Shaping a minibinder around a phenylalanine

A phenylalanine sits in a loop near the N-terminus of 2-amino-4-hydroxy-6-hydroxymethyldihydropteridine pyrophosphokinase, a folate-pathway enzyme from Robiginitomaculum sp. That enzyme was the target for a 63-residue minibinder. All structures and effects on binding described here were computed, and none was measured.

The target sequence: MNQKIQFRKAYISFGANLPFGNSSPAQTILQAMQLLDHHELQFVKSSSLWSSPAWPDPADPEYVNAMALFMCCLTPLKLMNRLGRMERQFGRVASRRNAPRTLDIDLISYGQLRAATKRVQIPHPRAQERAFVLLPLREIAPLWRCPKTGQPIDQLIDNLPLSDLQATKLCKSL

The starting binder: MDAQILEDLRDMLEVIRRTDRPVQAAVTEYVADHRNSRNRRIRRLARRLERLFRARERRLAAR

Folding the sequences together gives this model.
Amino acid sequence: MNQKIQFRKAYISFGANLPFGNSSPAQTILQAMQLLDHHELQFVKSSSLWSSPAWPDPADPEYVNAMALFMCCLTPLKLMNRLGRMERQFGRVASRRNAPRTLDIDLISYGQLRAATKRVQIPHPRAQERAFVLLPLREIAPLWRCPKTGQPIDQLIDNLPLSDLQATKLCKSL
Amino acid sequence: MDAQILEDLRDMLEVIRRTDRPVQAAVTEYVADHRNSRNRRIRRLARRLERLFRARERRLAAR
Repeated sequence: MNQKIQFRKAYISFGANLPFGNSSPAQTILQAMQLLDHHELQFVKSSSLWSSPAWPDPADPEYVNAMALFMCCLTPLKLMNRLGRMERQFGRVASRRNAPRTLDIDLISYGQLRAATKRVQIPHPRAQERAFVLLPLREIAPLWRCPKTGQPIDQLIDNLPLSDLQATKLCKSL
Repeated sequence: MDAQILEDLRDMLEVIRRTDRPVQAAVTEYVADHRNSRNRRIRRLARRLERLFRARERRLAAR
């Protein structure tokens, strides 16, 4: 019954570029981390805030991103469902095409799990392409290796375009 | 391997510091697996965590 490691490290990426109510993007991220903290999903630590230009229109407000580590006992599907509910609580203003995206939450990895089903993509399939994911992740998990490829995080960061790395800047600690 | 185990144990120390919630059973079992590690730093930290888990359990029972 209990034949394997019983907890999973869940690395979860948070991003925001628009205020939500009276909360700044940084405050929204902090609030989401606090609200996710639960017996079955316990907050461990987070990175500093990192900023990057909005894409495709750099005239839009800059994005703020952070990485957090949680100790997780939820199944991958239950975890992803909880993250989706949190996104909707912070940004489901009708979920319209023009509605602002006040909070993006992405599951980056869940222990060493490799899953590619129609509902579950773990590790996150695009994380290795994103400086705003990898730089905060390295800050709190310098020994992290991609569960899919085994590559250490420094190598993944070295594979990114230099312009992306230069544009993603450390802001301040949370 | 030992560096990763130490990182895991230090992360668990952060959890117990930040919250008064019951410790996850999976975490308790992980820590117990390391209490007799041949690596002295791992062994000491695991045994320290076990003491902190018992103290947490007593505090929660007193509530």

The phenylalanine is the target's Phe7, and the binder's first two helices both leaned on it. The first also crossed target strands carrying Lys9, Val44 and Met71, while the connecting loop reached the target's Asp37 to Gln42. Each variant was built from, and compared with, the best design so far, called the reference. Substitutions always refer to the binder.

The first variant combined E7D and Y30M. The binder's Glu7 had formed a salt bridge with the target's Lys9, and its Tyr30 had rested on Phe7. With the reference as the baseline, the pair lowered predicted affinity. No reliable pose emerged, and either the shorter acid or the missing ring could have been responsible.

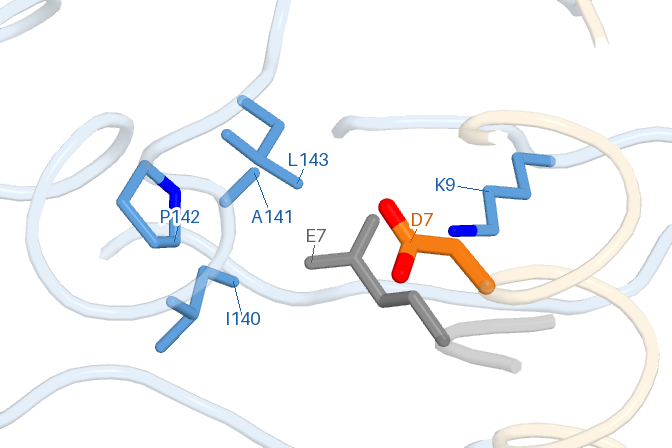
E7D near the target's Lys9, with the old side chain gray, the new one orange and target residues blue. In every panel, a dashed line is a polar contact in that particular model; the text goes by what most predictions agree on, which may be fewer bonds.

Next came D11Y and A26H. The binder's Asp11 had paired with the target's Lys9 and Lys45 and touched Val44, while Ala26 lay against target Gln6 and Phe7. The change was predicted to hurt binding. The binder's placement became uncertain, perhaps because two rings were hard to accommodate.

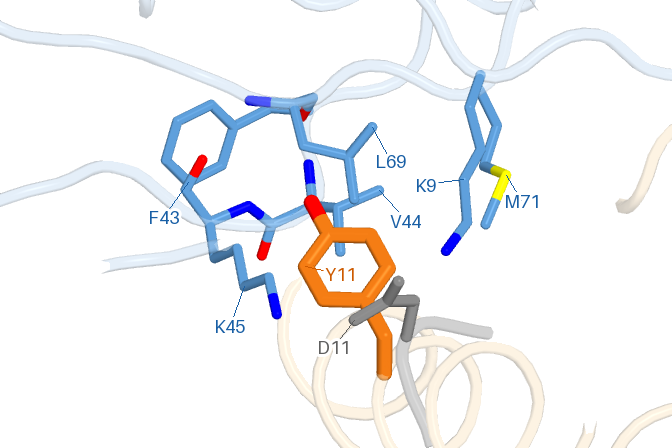
D11Y, overlaid on the earlier pose, with the target's Lys9, Val44 and Lys45.

E14Q removed the charge from a first-helix glutamate that only grazed the target's Val44. Swapped into the reference, it boosted modelled binding and was kept. Gln14 brushed the target's Val44 and Lys45, contacts too faint to explain the gain.

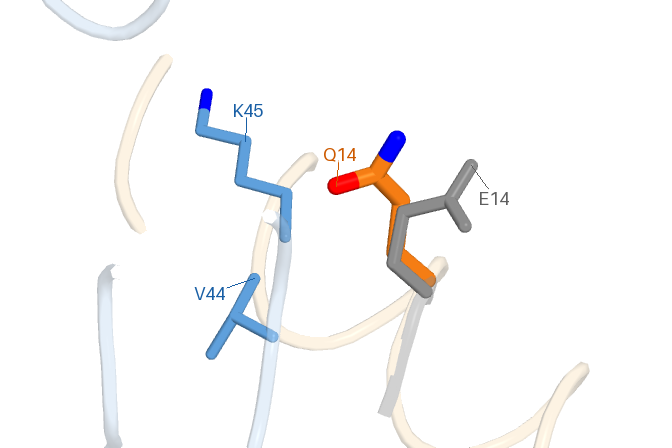
E14Q beside the target's Val44 and Lys45.

Q24R altered a loop glutamine that hydrogen-bonded to the backbone of the target's His39 and lay against Gln42 and Cys73. Predicted binding dropped sharply. There was no dependable pose, but a long, charged arginine may fit poorly where a neutral amide had nestled.

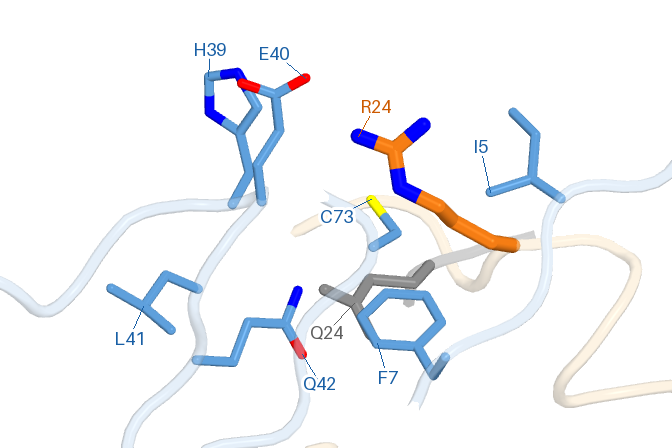
Q24R with the target's His39, Gln42 and Cys73.

D11M, A26V, E29V and Y30H arrived together. The binder's Asp11 had bridged the two target lysines, Ala26 and Tyr30 had touched Phe7, and Glu29 had skimmed the target's Ile5. Computed affinity fell far below baseline. With no trustworthy structure, the loss could not be assigned to any one substitution.

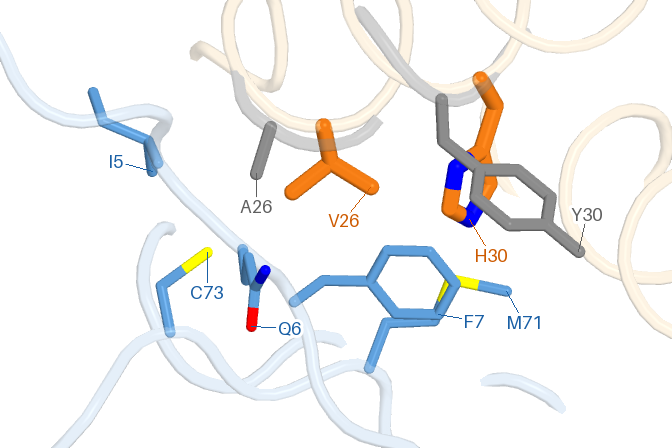
A26V and Y30H, overlaid on the earlier pose, near the target's Ile5 and Phe7.

M12F replaced a methionine lying against the target's Phe7 and Met71. The change hurt predicted binding and left the pose unresolved. A rigid ring may not have fitted where flexible methionine did, at least with these neighbors.

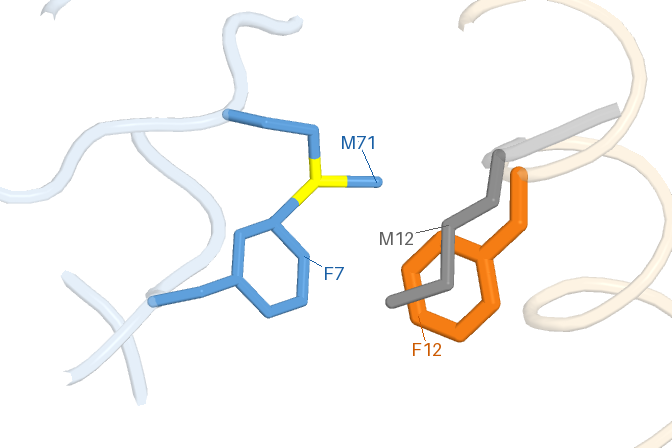
M12F with the target's Phe7 and Met71.

Q4E and D8T changed the beginning of the first helix, where Gln4 grazed the target's Lys9 and Asp8 formed a salt bridge with it. Together they boosted modelled binding and entered the reference. Thr8 hydrogen-bonded to Lys9 and also reached Phe7, while Glu4 stayed peripheral and the binder's Gln24 lost touch with target Gln42. Threonine, with both a hydroxyl and a methyl, plausibly suited this border between polar and oily surface, though it was not tested alone.

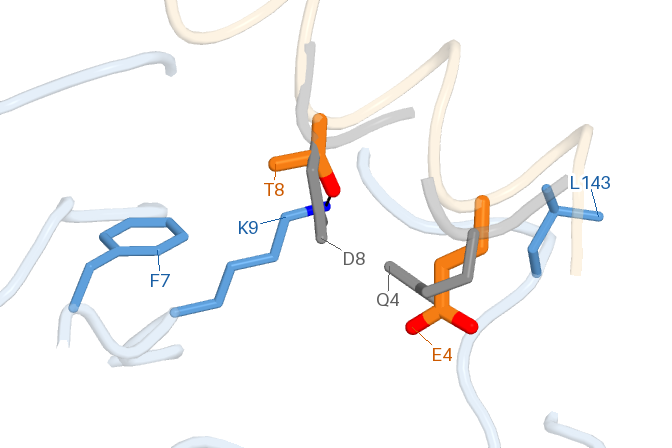
D8T and Q4E with the target's Phe7, Lys9 and Leu143.

Another variant carried E7I, Q14H, T19H and R21K. The binder's Glu7 had paired with target Lys9, Gln14 now bonded to the Val44 backbone, Thr19 skimmed Gln42, and Arg21 formed a salt bridge with Asp37 while touching His38 and His39. Predicted binding dropped steeply. No convincing pose remained, possibly because polar anchors at both ends of the helix were disturbed at once.

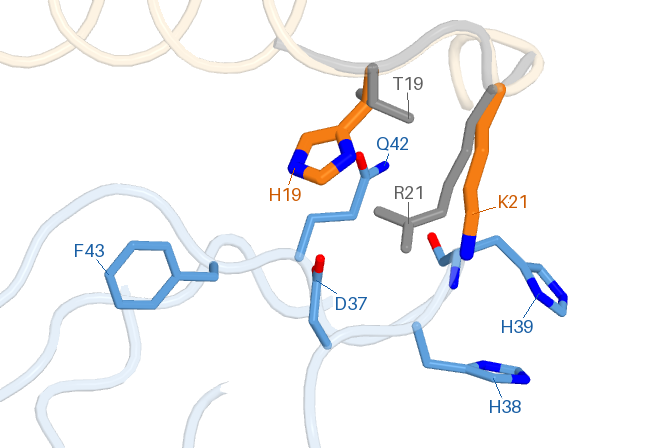
R21K and T19H, overlaid on the earlier pose, near the target's Asp37, His39 and Gln42.

Y30F removed the hydroxyl from the binder's tyrosine resting on target Phe7. Against the reference, it lowered predicted affinity. The new ring still met Phe7, so the contacts offered no explanation.

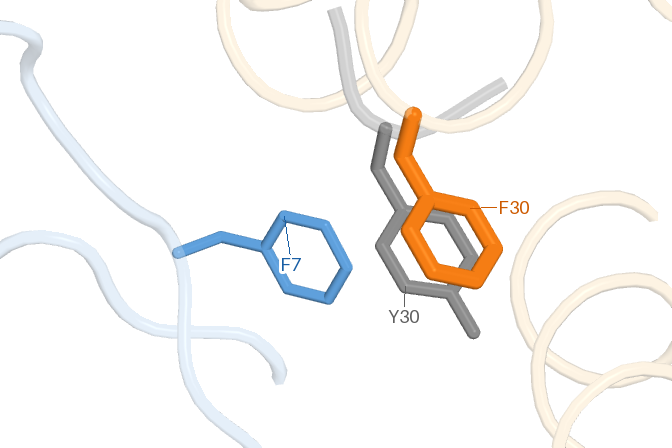
Y30F beside the target's Phe7.

D11I was then paired with E29R. The binder's Asp11 had held the target's Lys9 and Lys45, whereas Glu29 had no consistent partner. The change badly hurt modelled binding, and the binder found no settled position. Giving up the salt bridges without compensation is one possible cause.

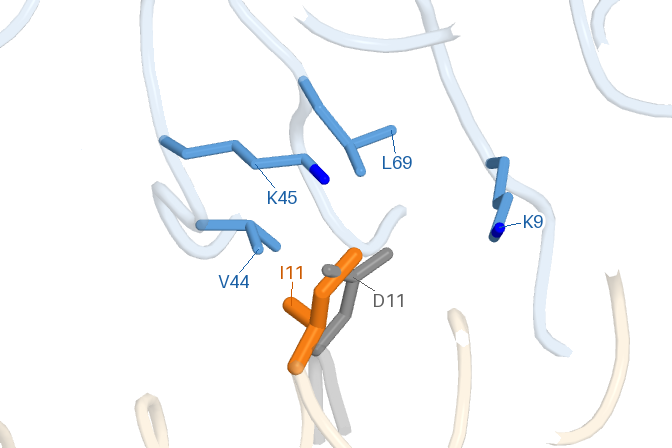
D11I, overlaid on the earlier pose, with the target's Lys9, Val44 and Lys45.

The next variant combined D11I, M12F, Y30F and D33E. In the binder, Asp11 had bridged the lysines, Met12 had touched target Phe7 and Met71, Tyr30 had touched Phe7, and Asp33 had made no lasting contact. Swapped into the reference, the set boosted predicted binding and was carried forward.

The binder shifted. Its Ile11 met the target's Val44 and Met71, Phe12 met Phe7, Gln42 and Met71, and Phe30 spanned Ile5 and Phe7. Its Glu33 lay along target Lys4 and hydrogen-bonded to the Ile5 backbone, while Thr8 left Lys9 and Phe7 for Met71. Three of these substitutions had appeared in losing variants, which suggests that they needed one another, or Glu33, to support a more hydrophobic fit.

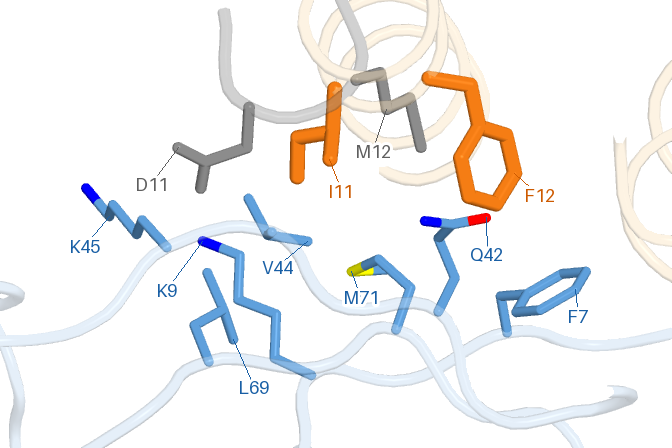
D11I and M12F with the target's Phe7, Val44 and Met71.

E29R was then tried alone, replacing a glutamate that now rested against the target's Ile5. Predicted binding rose markedly, and this became the reference. Arg29 itself hardly reached Ile5. Elsewhere, the binder's Thr8 regained Phe7, and its Arg21 gained a hydrogen bond to the target's Met33 backbone and contact with Gln34, although Gln24 lost bonds to Asp37 and Leu41. The benefit was probably indirect and, given the earlier pairing with D11I, may have depended on the shifted pose.

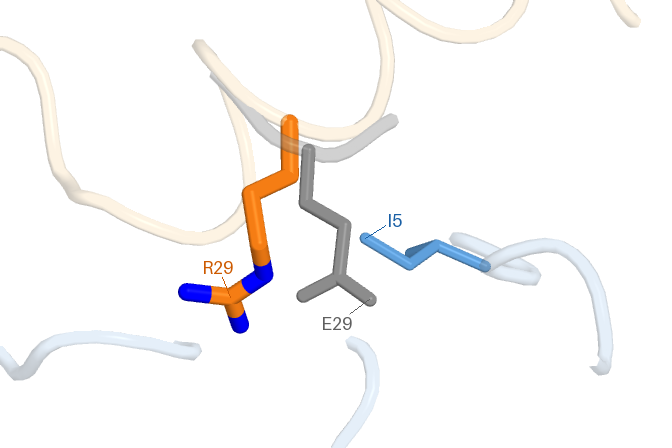
E29R beside the target's Ile5.

R18Q and V23Y changed an arginine without a stable partner and a loop valine that grazed the target's Gln42. They lowered computed affinity far below baseline. Gln18 only brushed target Val44, and Tyr23 found nothing to hold. The binder moved, and its Thr8, Val15 and Arg21 lost contacts with Phe7, Gln42 and Met33 respectively, hinting that peripheral residues can help position the interface.

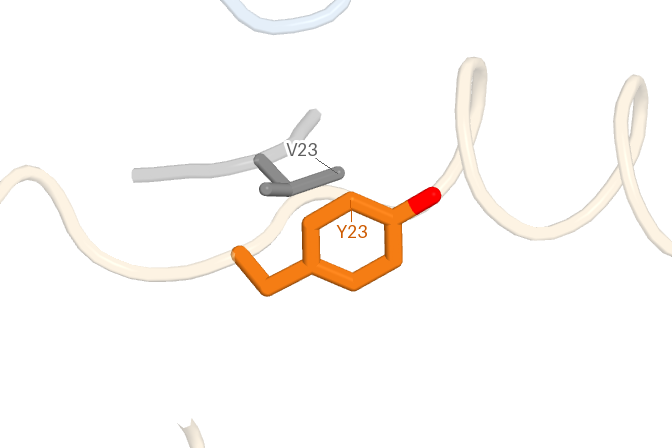
V23Y, with the old binder laid onto the new pose.

V27H and E33D followed. The binder's Val27 had sat against target Phe7 and Gln42, and Glu33 had held Lys4 and Ile5. The change was predicted to hurt binding severely, and no credible pose formed. Histidine may have been too large or polar beside Phe7, though the shorter acid could have contributed.

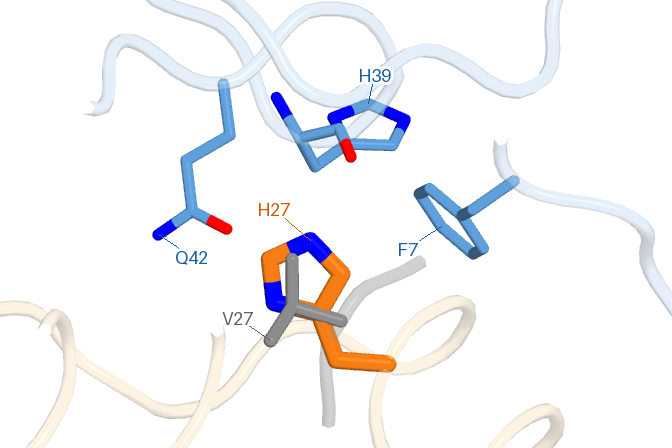
V27H with the target's Phe7, His39 and Gln42.

Q24V and A26F altered the binder's loop and the start of its second helix. Gln24 had touched the target's Asp37, His38, His39 and Gln42, while Ala26 had touched Phe7 and Glu40 and shared a backbone hydrogen bond with His39. The pair greatly impaired modelled binding. The pose was indeterminate, but valine lacks glutamine's reach, and a ring could have crowded that close backbone approach.

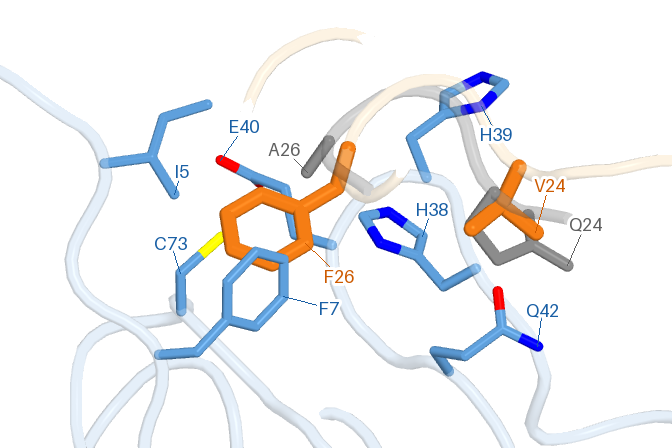
A26F and Q24V, overlaid on the earlier pose, near the target's Phe7, His39 and Gln42.

A26V with E33D changed that same alanine and the glutamate bonded to the target's Ile5 backbone. Predicted binding dropped. Val26 touched the target's Ile5, Phe7 and His39 but lacked the backbone bond, and Asp33 retained only Lys4. The binder's Arg21 also lost Met33 and Gln34. Extra bulk at one position and shorter reach at the other probably outweighed the new contacts made elsewhere.

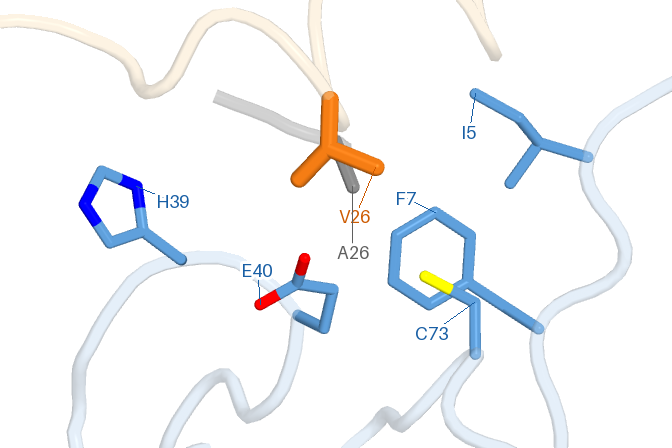
A26V with the target's Ile5, Phe7 and His39.

F12M, R21D, Q24P and V27W were introduced together. The binder's Phe12 and Val27 had flanked target Phe7, Arg21 had engaged Met33, Gln34, Asp37 and Phe43, and Gln24 had lined the His39 loop. Predicted affinity fell far below the reference, with no reliable pose. Placing an acid near the target's Asp37 was one likely liability among several.

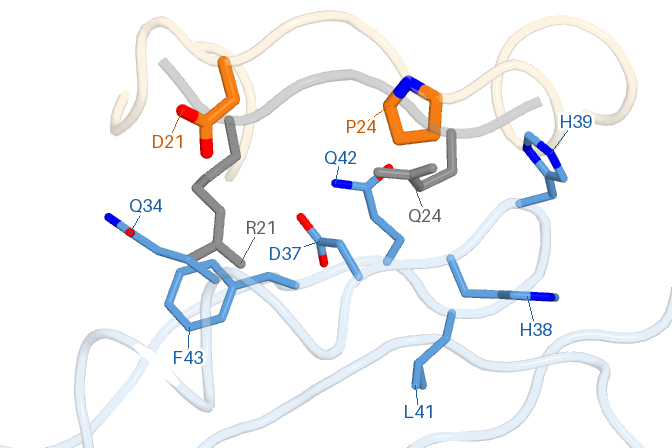
R21D and Q24P, overlaid on the earlier pose, near the target's Asp37, His39 and Gln42.

V27P replaced the second-helix valine touching the target's Phe7 and Gln42. The change hurt computed binding considerably. Pro27 kept both contacts, but the binder's Val15 lost Gln42 and its Arg21 lost Met33 and Gln34. Proline may have distorted the helix and displaced the adjoining loop.

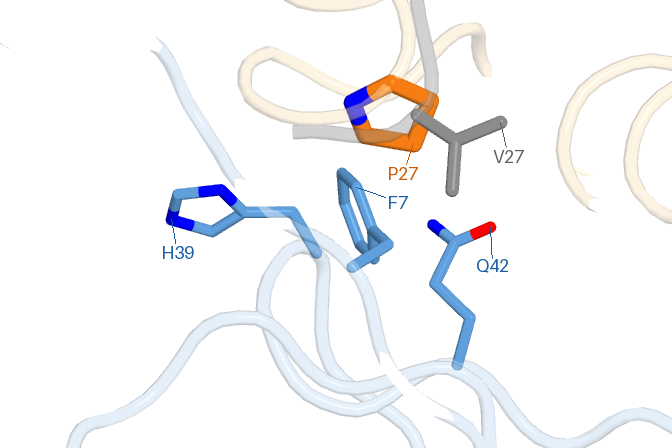
V27P with the target's Phe7 and Gln42.

I11D, F12M, V27W and F30A reworked the binder's hydrophobic face, where Ile11 met target Val44 and Met71 and the other three surrounded Phe7. The set strongly impaired predicted binding. The pose shifted, and Asp11 recovered its salt bridges to Lys9 and Lys45. Trp27 reached target Met71, but the binder's Thr8, Asp11 and Met12 no longer did, and Arg21 lost Met33 and Gln34. The restored charge pairs apparently could not compensate for the rearranged packing.

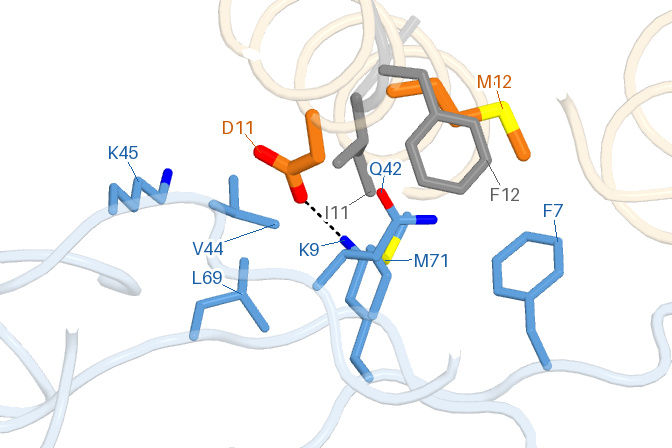
I11D and F12M with the target's Phe7, Lys9, Lys45 and Met71.

The best design overall was the one obtained by adding E29R alone. It carried Q4E, D8T, D11I, M12F, E14Q, E29R, Y30F and D33E, had a confidently modelled interface, and was predicted to bind far better than the starting binder.

Its sequence: MDAEILETLRIFLQVIRRTDRPVQAAVTRFVAEHRNSRNRRIRRLARRLERLFRARERRLAAR

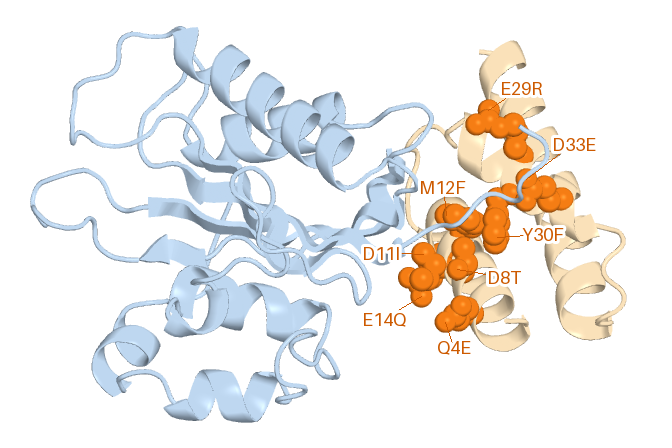
The final complex, with the target pale blue, the binder pale orange and side chains that differ from the start as orange spheres.

For this target, the predictions favor a largely hydrophobic face over Phe7, Val44 and Met71, supplied by the binder's Thr8, Ile11, Phe12, Val15, Ala26, Val27 and Phe30. Ile11, Phe12 and Phe30 helped only as part of a set with Glu33, so they are best adopted together. Around that face, the predictions favor polar side chains with reach: Glu7 for the target's Lys9, Arg21 for Asp37 and the Met33 backbone, Gln24 along the His39 loop, and Glu33 for Lys4 and Ile5. Gln14 and, in the shifted pose, Arg29 were favored despite little direct contact.

The predictions argue against arginine at binder position 24 and proline at 27. On weaker evidence from combined substitutions, they also disfavor bulk at 26 or 27, shorter acids at 7 or 33, and replacing Arg21.